# Mutations in an antibody Fv against a Bacillus dUTP diphosphatase

The target was a Bacillus dUTP diphosphatase, an enzyme that hydrolyses dUTP, and the sequence used may cover only one domain.

Target sequence: MQKRRSPREVILEEYVDGFHFILSLGLYIEYDRYIDEIKNHYRSNSHNYRYSSLTKQFIMIYDAALNFAIRDALYKKLFTLYLCLGDMLGFTHAEIGQAYMKKNEVNHQRQDFS

Starting Fv: VH: QVQLQESGPGLVKPSETLSLTCTVSGFSITNRKWHWVRQAPGKGLEWLGVIAALGLFNYNTPFTSRLTISVDTSKNQFSLKLSSVTAADTAVYYCANILTFGAQHWGQGTLVTVSS VL: EIVLTQSPDFQSVTPKEKVTITCRASQSVESYLHWYQQKPDQSPKLLIKHASTLASGIPSRFSGSGSGTDFTLTINSLEAEDAATYYCQQVYSSLYTFGQGTKLEIK

Predicted starting complex, target first:
Amino acid sequence: MQKRRSPREVILEEYVDGFHFILSLGLYIEYDRYIDEIKNHYRSNSHNYRYSSLTKQFIMIYDAALNFAIRDALYKKLFTLYLCLGDMLGFTHAEIGQAYMKKNEVNHQRQDFS
Amino acid sequence: QVQLQESGPGLVKPSETLSLTCTVSGFSITNRKWHWVRQAPGKGLEWLGVIAALGLFNYNTPFTSRLTISVDTSKNQFSLKLSSVTAADTAVYYCANILTFGAQHWGQGTLVTVSS
Amino acid sequence: EIVLTQSPDFQSVTPKEKVTITCRASQSVESYLHWYQQKPDQSPKLLIKHASTLASGIPSRFSGSGSGTDFTLTINSLEAEDAATYYCQQVYSSLYTFGQGTKLEIK
Repeated sequence: MQKRRSPREVILEEYVDGFHFILSLGLYIEYDRYIDEIKNHYRSNSHNYRYSSLTKQFIMIYDAALNFAIRDALYKKLFTLYLCLGDMLGFTHAEIGQAYMKKNEVNHQRQDFS
Repeated sequence: QVQLQESGPGLVKPSETLSLTCTVSGFSITNRKWHWVRQAPGKGLEWLGVIAALGLFNYNTPFTSRLTISVDTSKNQFSLKLSSVTAADTAVYYCANILTFGAQHWGQGTLVTVSS
Repeated sequence: EIVLTQSPDFQSVTPKEKVTITCRASQSVESYLHWYQQKPDQSPKLLIKHASTLASGIPSRFSGSGSGTDFTLTINSLEAEDAATYYCQQVYSSLYTFGQGTKLEIK
């Protein structure tokens, strides 16, 4: 009998998919050269960007993502909000990083076979 | 080698609509932000507006009722329409891709004169 | 609405001198401010991005500093080719406004 993935594992995969999207937005505006500014914003401001419920956290993330389309300056707010979502879901940065690397291996294999 | 090139009539009559097109080469127009900026003779730079992904846009406050920026993805172009022009709208018009952190690309500019 | 006010409006300067131009924002723009150089009949040329980062191909005599509301463009040893008009632009808001410009002439 094959063991199904736990609900936590499924949620982590979905979170990592969204994280991949957040990172790709940063590359479009070439923000990767300023990654330390983005990390420092999270460290200094995460308290201010963690809302009282997951529902409100998602609303704030979607609002920031939509307005990012015309306002590049919102990227570090969007990044901080998304990392705070991971904290609220109980994921460690190590878990997120490992799941992200596993996801990237699968994606590279698909591209290599094209 | 991204290039932006403005095109359109250099002379427009008062009360008519000023219409310009920016042709983008070396870059897909989708998923990027596209700006119009103008400069009246002897004056400073004036930001007009931006259009971005999902058709989101914003216009500088004095132009909200007269300005339309649009994208034609099939031609890799974006455009400017400014209605009800007067002599005050005489300017060099630039199209641009203005990034907060990355490289920028500007057209060479095109003079539009509003005169009878 | 974020208003950018440059100082001075005009300056006549001697070659090899240090030149300082300021830009003051009506509210904080953090570090989201660009500096441009514009010569007659040319498009604006990006000099400094994100308050202090030198744009590609720009001579090292140009530098930018500041954050929040007060920003400075410095030309450490003015050359004749630096005669131009200089603009700041905030890229913090979705309205992308410019300062009024500072014209530098060689004396």

The site was mostly helical and drew on two stretches of the target. One supplied Y28, I29, E30, Y31, R33, Y34 and E37. The other ran from the hydrophobic L66, A69 and I70 through a loop residue, R71, to D72, A73 and K76.

Binder residues are prefixed VH or VL, unprefixed residues belong to the target, and numbering is sequential along each chain. All structures were computed rather than measured, so every effect on binding is a prediction.

Mutant 1. VH A53→S added a hydroxyl to a CDR-H2 alanine that only grazed target A69. The mutant was predicted to hold the target about as tightly as the parent sequence, here the starting Fv. The serine found no lasting partner, and the backbone hydrogen bond from VH T100 to D72 dropped out. The position seemed too peripheral for so small a change to matter, and alanine stayed.

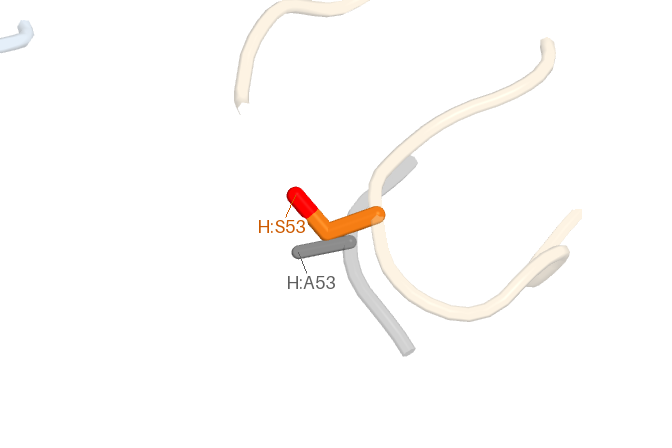
VH A53→S, with the old side chain gray and the new one orange; target residues, blue in other close-ups, are too distant to be drawn. Dashes in these pictures mark polar contacts in a single prediction; the text goes by what most predictions agree on, which may be fewer bonds.

Mutant 2. VH K33→I + VH L99→G replaced a CDR-H1 lysine that lay against A69 and I70 and formed a salt bridge with D72, along with a CDR-H3 leucine that brushed target Y28, E30 and D72. Predicted affinity was severely compromised, and the pair was dropped. No reliable bound structure emerged. Removing the charge opposite D72 and leaving a flexible glycine in CDR-H3 could each have hurt.

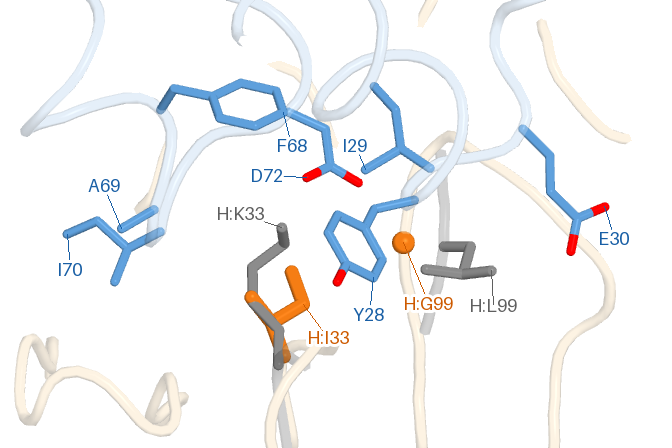
VH K33→I + VH L99→G, superimposed on the parent's pose, with target Y28, I29, E30, A69, I70 and D72.

Mutant 3. VH K33→R + VH F101→L changed the same lysine beside D72 and a CDR-H3 phenylalanine that rested on I29, Y31 and Y34. The model put affinity higher than before, and this became the parent sequence. The arginine hydrogen-bonded to the backbone of F68 and A69 and leaned on A69 and D72. The leucine kept Y31 and Y34, and VL S94 gained contact with R71. Either the new hydrogen bonds or an easier fit against the tyrosines might have helped; this mutant could not separate them.

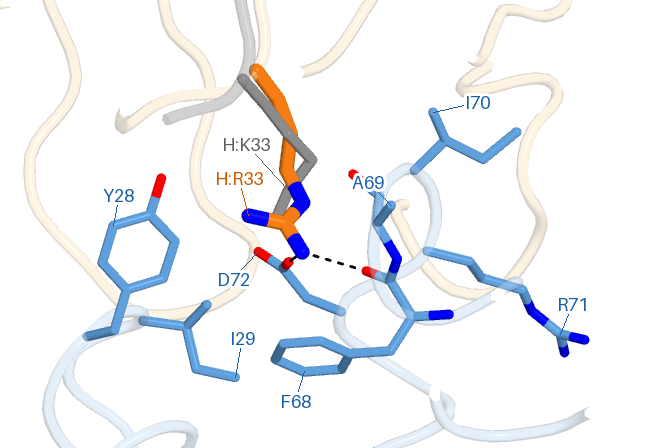
VH K33→R, with target F68, A69, I70, R71 and D72.

Mutant 4. VH N58→M + VL E30→Q altered a CDR-H2 asparagine at the fringe of I70 and a CDR-L1 glutamate salt-bridged to K76. With both in place, the binder fell far short of the parent sequence in predicted binding, and neither was kept. The methionine packed against I70 and the glutamine hydrogen-bonded to K76, but VL S94 and VL Y96 lost their hold on I70. The cost may have come from giving up the charge pair, from methionine displacing CDR-L3, or from both.

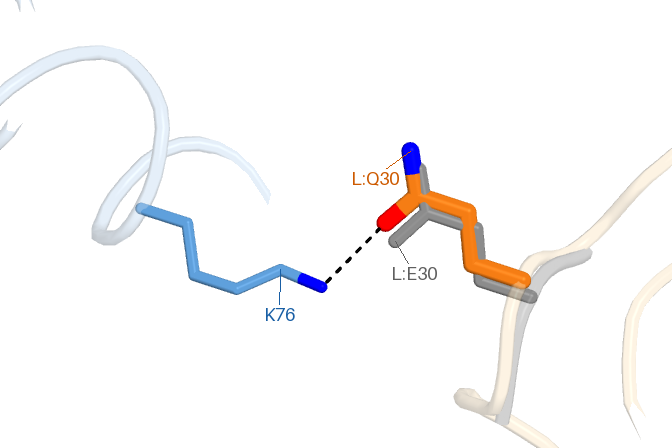
VL E30→Q, with target K76.

Mutant 5. VL E30→Y changed only the glutamate that paired with K76. The modelled binder held the target more loosely than the parent sequence, so glutamate remained. The tyrosine made no persistent contact, and nearby VL Y32 lost its hydrogen bond to Y31. This suggested that a negative charge opposite K76 was useful, consistent with the glutamine in mutant 4.

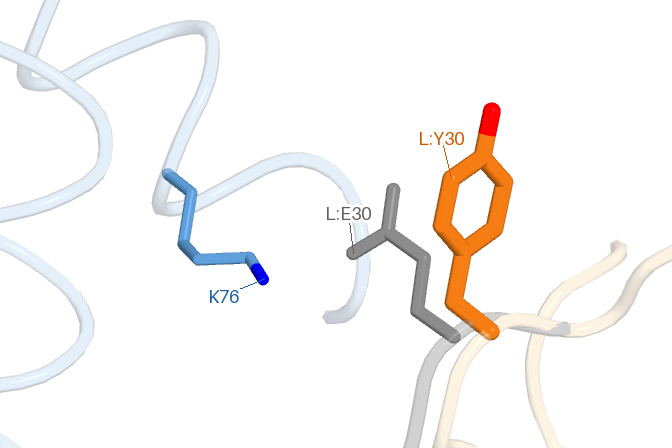
VL E30→Y, with target K76.

Mutant 6. VH F57→Y put a hydroxyl on a CDR-H2 ring that scarcely reached I70. Computed affinity was essentially unaltered, and the parent sequence stood. The tyrosine was just as marginal to I70, and VL S94 lost contact with R71 at no evident cost. The hydroxyl apparently had nothing on the target to engage.

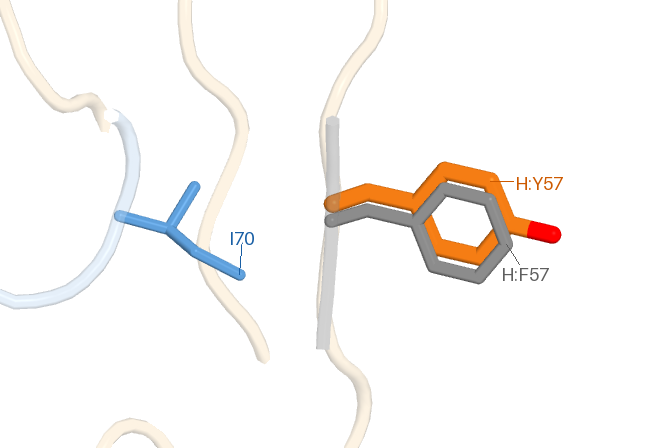
VH F57→Y, with target I70.

Mutant 7. VH T100→S + VL Y92→D changed a CDR-H3 threonine that hydrogen-bonded to D72 through backbone and side chain, and a CDR-L3 tyrosine whose backbone bonded to R71. The model suggested lower affinity than before, and the pair was set aside. Those bonds nevertheless survived, while the serine reached A73, the aspartate formed a salt bridge with R71, and VH A52 met I70. However, VL Y32 lost its bond to Y31. Perhaps the aromatic ring had supported the light-chain loops, and the new salt bridge could not repay its removal.

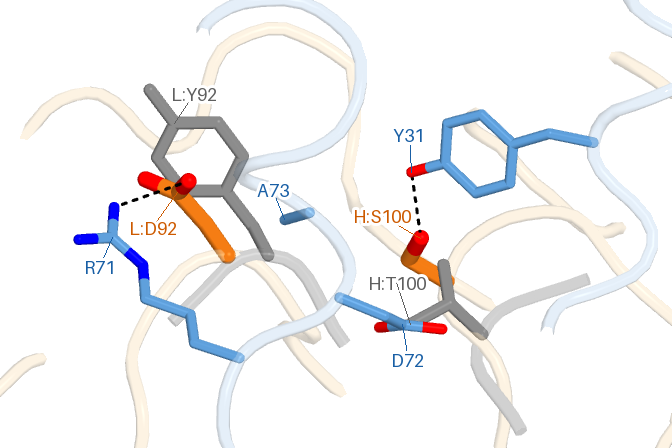
VH T100→S + VL Y92→D, with target Y31, R71, D72 and A73.

Mutant 8. VH N58→V + VH T100→Y replaced the asparagine near I70 and the threonine bonded to D72. The binder was predicted to underperform the parent sequence by a wide margin and was discarded. It could not be placed on the target with confidence. A tyrosine was probably too large for the space beside D72, though the valine may have contributed.

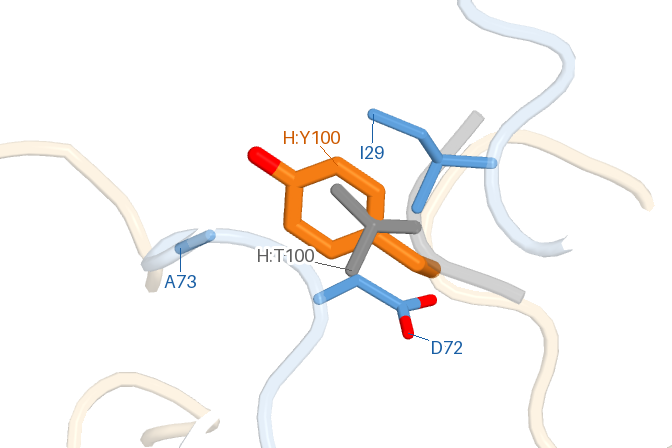
VH T100→Y, with target I29, D72 and A73.

Mutant 9. VH T100→E + VL S94→N again changed the threonine at D72, now with a CDR-L3 serine that touched I70 and R71. The expected grip on the target was far looser than that of the parent sequence, and neither mutation was retained. No dependable pose was available to inspect. A carboxylate beside D72 would plausibly have been repelled, and the larger asparagine may also have crowded I70.

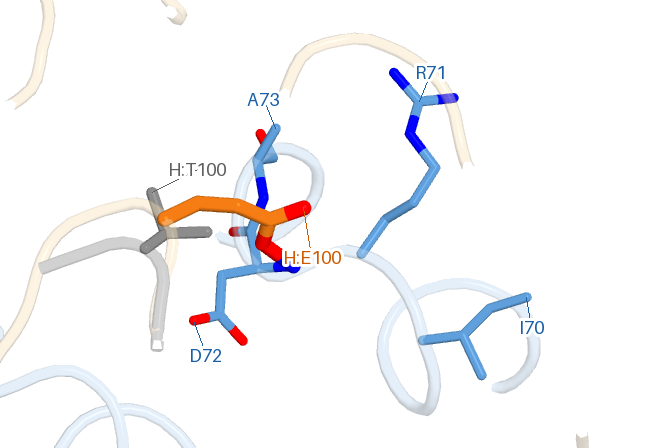
VH T100→E, with target I70, R71, D72 and A73.

Mutant 10. VL H50→L removed a CDR-L2 histidine that sat against Y34 and E37 and hydrogen-bonded to the latter. Predicted affinity fell sharply, so histidine stayed. The leucine still touched Y34 but no longer engaged E37, and a new contact between VH L101 and I29 did not compensate. The likely problem was that the E37 carboxylate had exchanged a polar partner for a hydrocarbon neighbour.

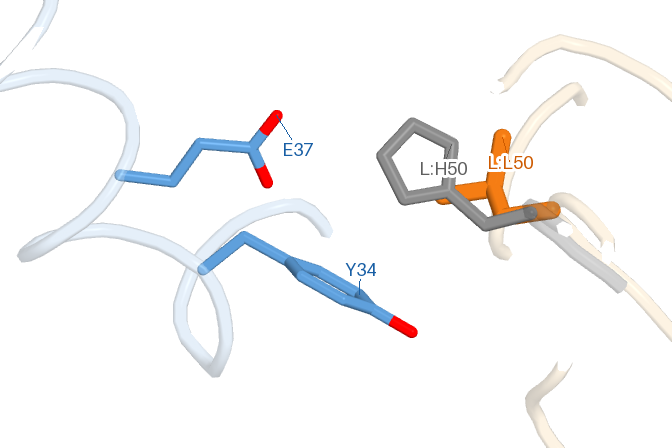
VL H50→L, with target Y34 and E37.

Mutant 11. VH T100→S + VH A103→K trimmed the threonine at D72 and lengthened a CDR-H3 alanine whose backbone bonded to target E30. The model left affinity higher than before, and both mutations entered the parent sequence. The serine preserved the hydrogen bonds to D72 and packed against D72 and A73, the lysine lay along target E30, and VH A52 gained I70. A closer fit at D72 and a positive charge near a glutamate were both plausible benefits. Serine had also been present in mutant 7, so it did not guarantee a gain, and neither mutation was tested alone.

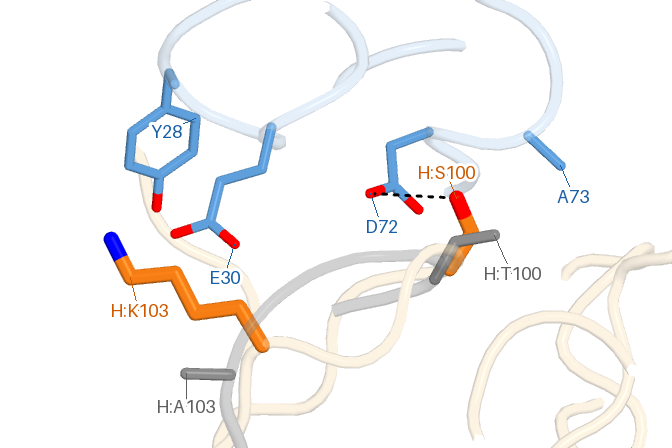
VH T100→S + VH A103→K, with target Y28, E30, D72 and A73.

Mutant 12. VH L101→F restored the ring where leucine contacted Y31 and Y34. With phenylalanine back, the binder was computed to bind less well than the parent sequence, and leucine was kept. The ring touched the same tyrosines, but VH R33 and VH A52 lost I70, and VH S100 lost A73. The bulkier side chain seemed to prevent the rest of the heavy chain from seating closely.

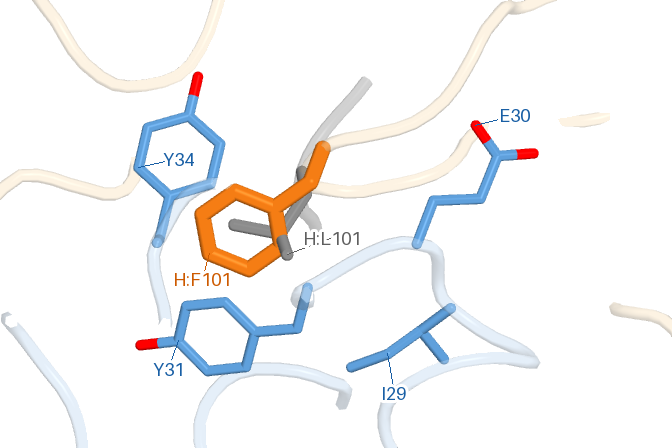
VH L101→F, with target I29, E30, Y31 and Y34.

Mutant 13. VL T53→E replaced a CDR-L2 threonine that hydrogen-bonded to Y34. The mutant was predicted to hold on about as tightly as the parent sequence and was not carried forward. The glutamate kept the Y34 bond and added a salt bridge to target R33. The cost of partly desolvating the charges may have cancelled their attraction.

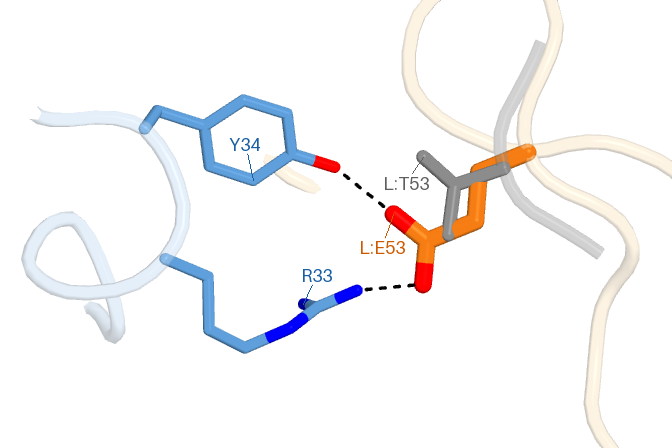
VL T53→E, with target R33 and Y34.

Mutant 14. VH R33→K reverted an arginine that by now bonded to the F68 and A69 backbone, packed against A69, I70 and D72, and formed a salt bridge with D72. Predicted affinity improved, making this the parent sequence. The lysine kept the salt bridge and the contacts with A69 and I70, but not the backbone bonds. VH L99 gained D72 and VH K103 bonded to the Y28 backbone, while VH L56 left L66. The slimmer lysine may have let CDR-H3 settle better. Together with mutant 12, this pointed to leucine as the source of the gain in mutant 3, although the surrounding sequence had since changed.

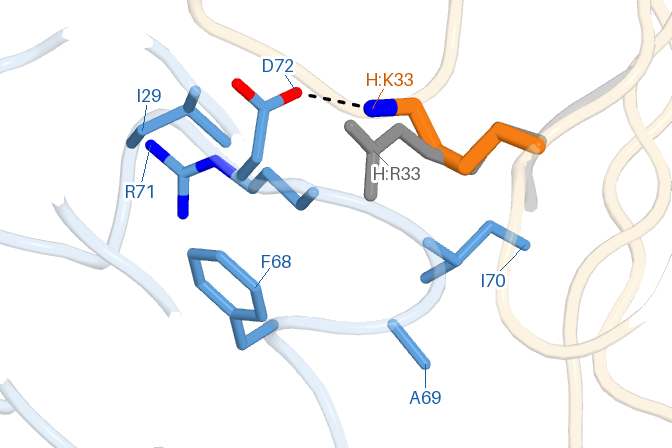
VH R33→K, with target I29, F68, A69, I70, R71 and D72.

Mutant 15. VH S100→K + VL Y32→L changed the serine at D72 and A73, and a CDR-L1 tyrosine that hydrogen-bonded to Y31 and the A73 backbone while lying against A73 and K76. The model put affinity far lower than before, and the pair was rejected. No trustworthy complex resulted. Lysine may have been too long despite complementing the charge of D72, and leucine could not have supplied the tyrosine's hydroxyl; either might explain the loss.

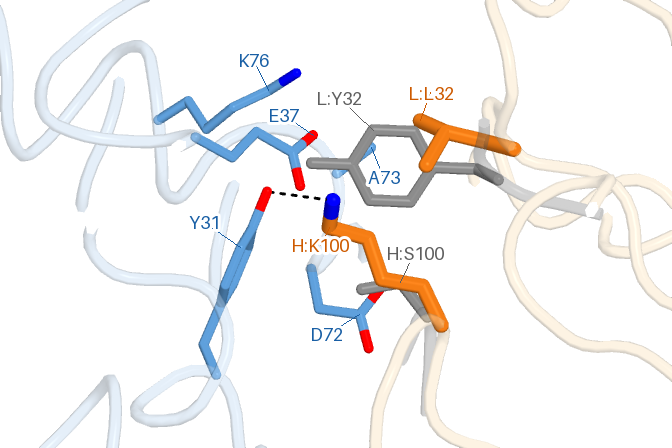
VH S100→K + VL Y32→L, with target Y31, E37, D72, A73 and K76.

Mutant 16. VH F57→T + VH K103→P replaced the ring at the edge of I70 and the lysine that bonded to the Y28 backbone and lay along target E30. The binder was predicted to underperform the parent sequence, which was retained. The threonine remained peripheral, and the proline kept target E30 but lost Y28. VH K33 traded its packing against I70 for a bond to that residue's backbone, VH N58 reached I70, and VL Y96 bonded to D72, while VH V50 lost I70 and VH L99 lost I29. Proline may have reshaped CDR-H3, but its effect could not be separated from the threonine's.

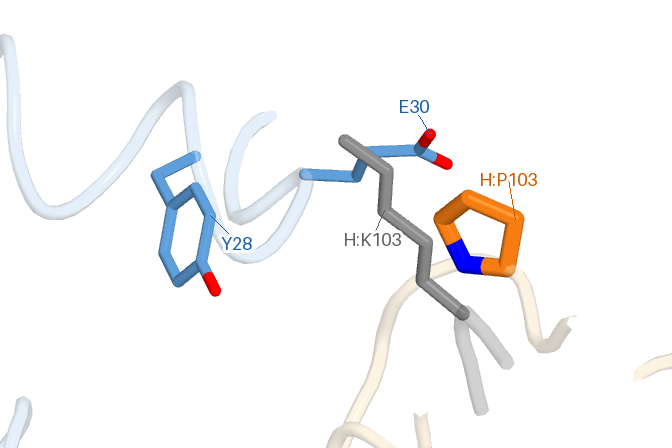
VH K103→P, with target Y28 and E30.

Mutant 14 ranked highest in the series, with a confidently modelled interface and far better predicted binding than the start. It differed from the starting Fv by VH T100→S + VH F101→L + VH A103→K.

Final Fv: VH: QVQLQESGPGLVKPSETLSLTCTVSGFSITNRKWHWVRQAPGKGLEWLGVIAALGLFNYNTPFTSRLTISVDTSKNQFSLKLSSVTAADTAVYYCANILSLGKQHWGQGTLVTVSS VL: EIVLTQSPDFQSVTPKEKVTITCRASQSVESYLHWYQQKPDQSPKLLIKHASTLASGIPSRFSGSGSGTDFTLTINSLEAEDAATYYCQQVYSSLYTFGQGTKLEIK

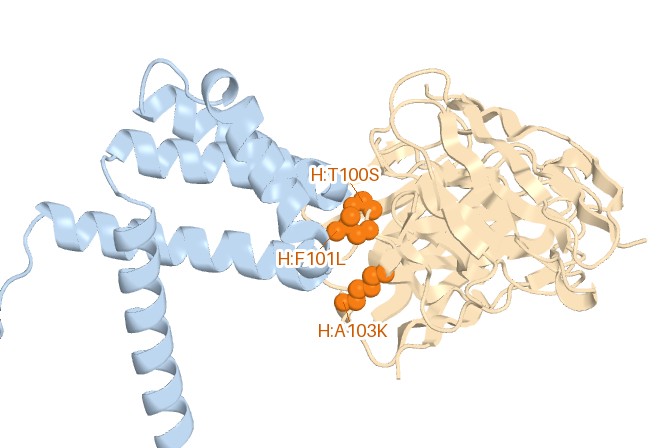
The whole final complex, with the target pale blue, the binder pale orange and side chains that differ from the start as orange spheres.

The predictions favored an interface built around target D72, with lysine at VH 33 for the salt bridge and a small hydroxyl-bearing residue at VH 100 for hydrogen bonding. Lysine was preferred to arginine at VH 33, and leucine to phenylalanine at VH 101, against Y31 and Y34. Lysine at VH 103, beside target Y28 and E30, was favored in combination with serine at VH 100. On the light chain, the predictions favored histidine at VL 50 opposite E37 and glutamate at VL 30 opposite K76. Tyrosine at VL 32 bridged both stretches of the site, though it was never changed alone.

The predictions argued against large or charged residues at VH 100, each seen only alongside another mutation, and against removing the polar partners of D72, E37 or K76. Extra hydroxyls at VH 53 and VH 57 and an added salt bridge to target R33 brought no predicted gain. Overall, the models favored preserving the existing polar pairings and surrounding them with side chains compact enough to let the loops sit close.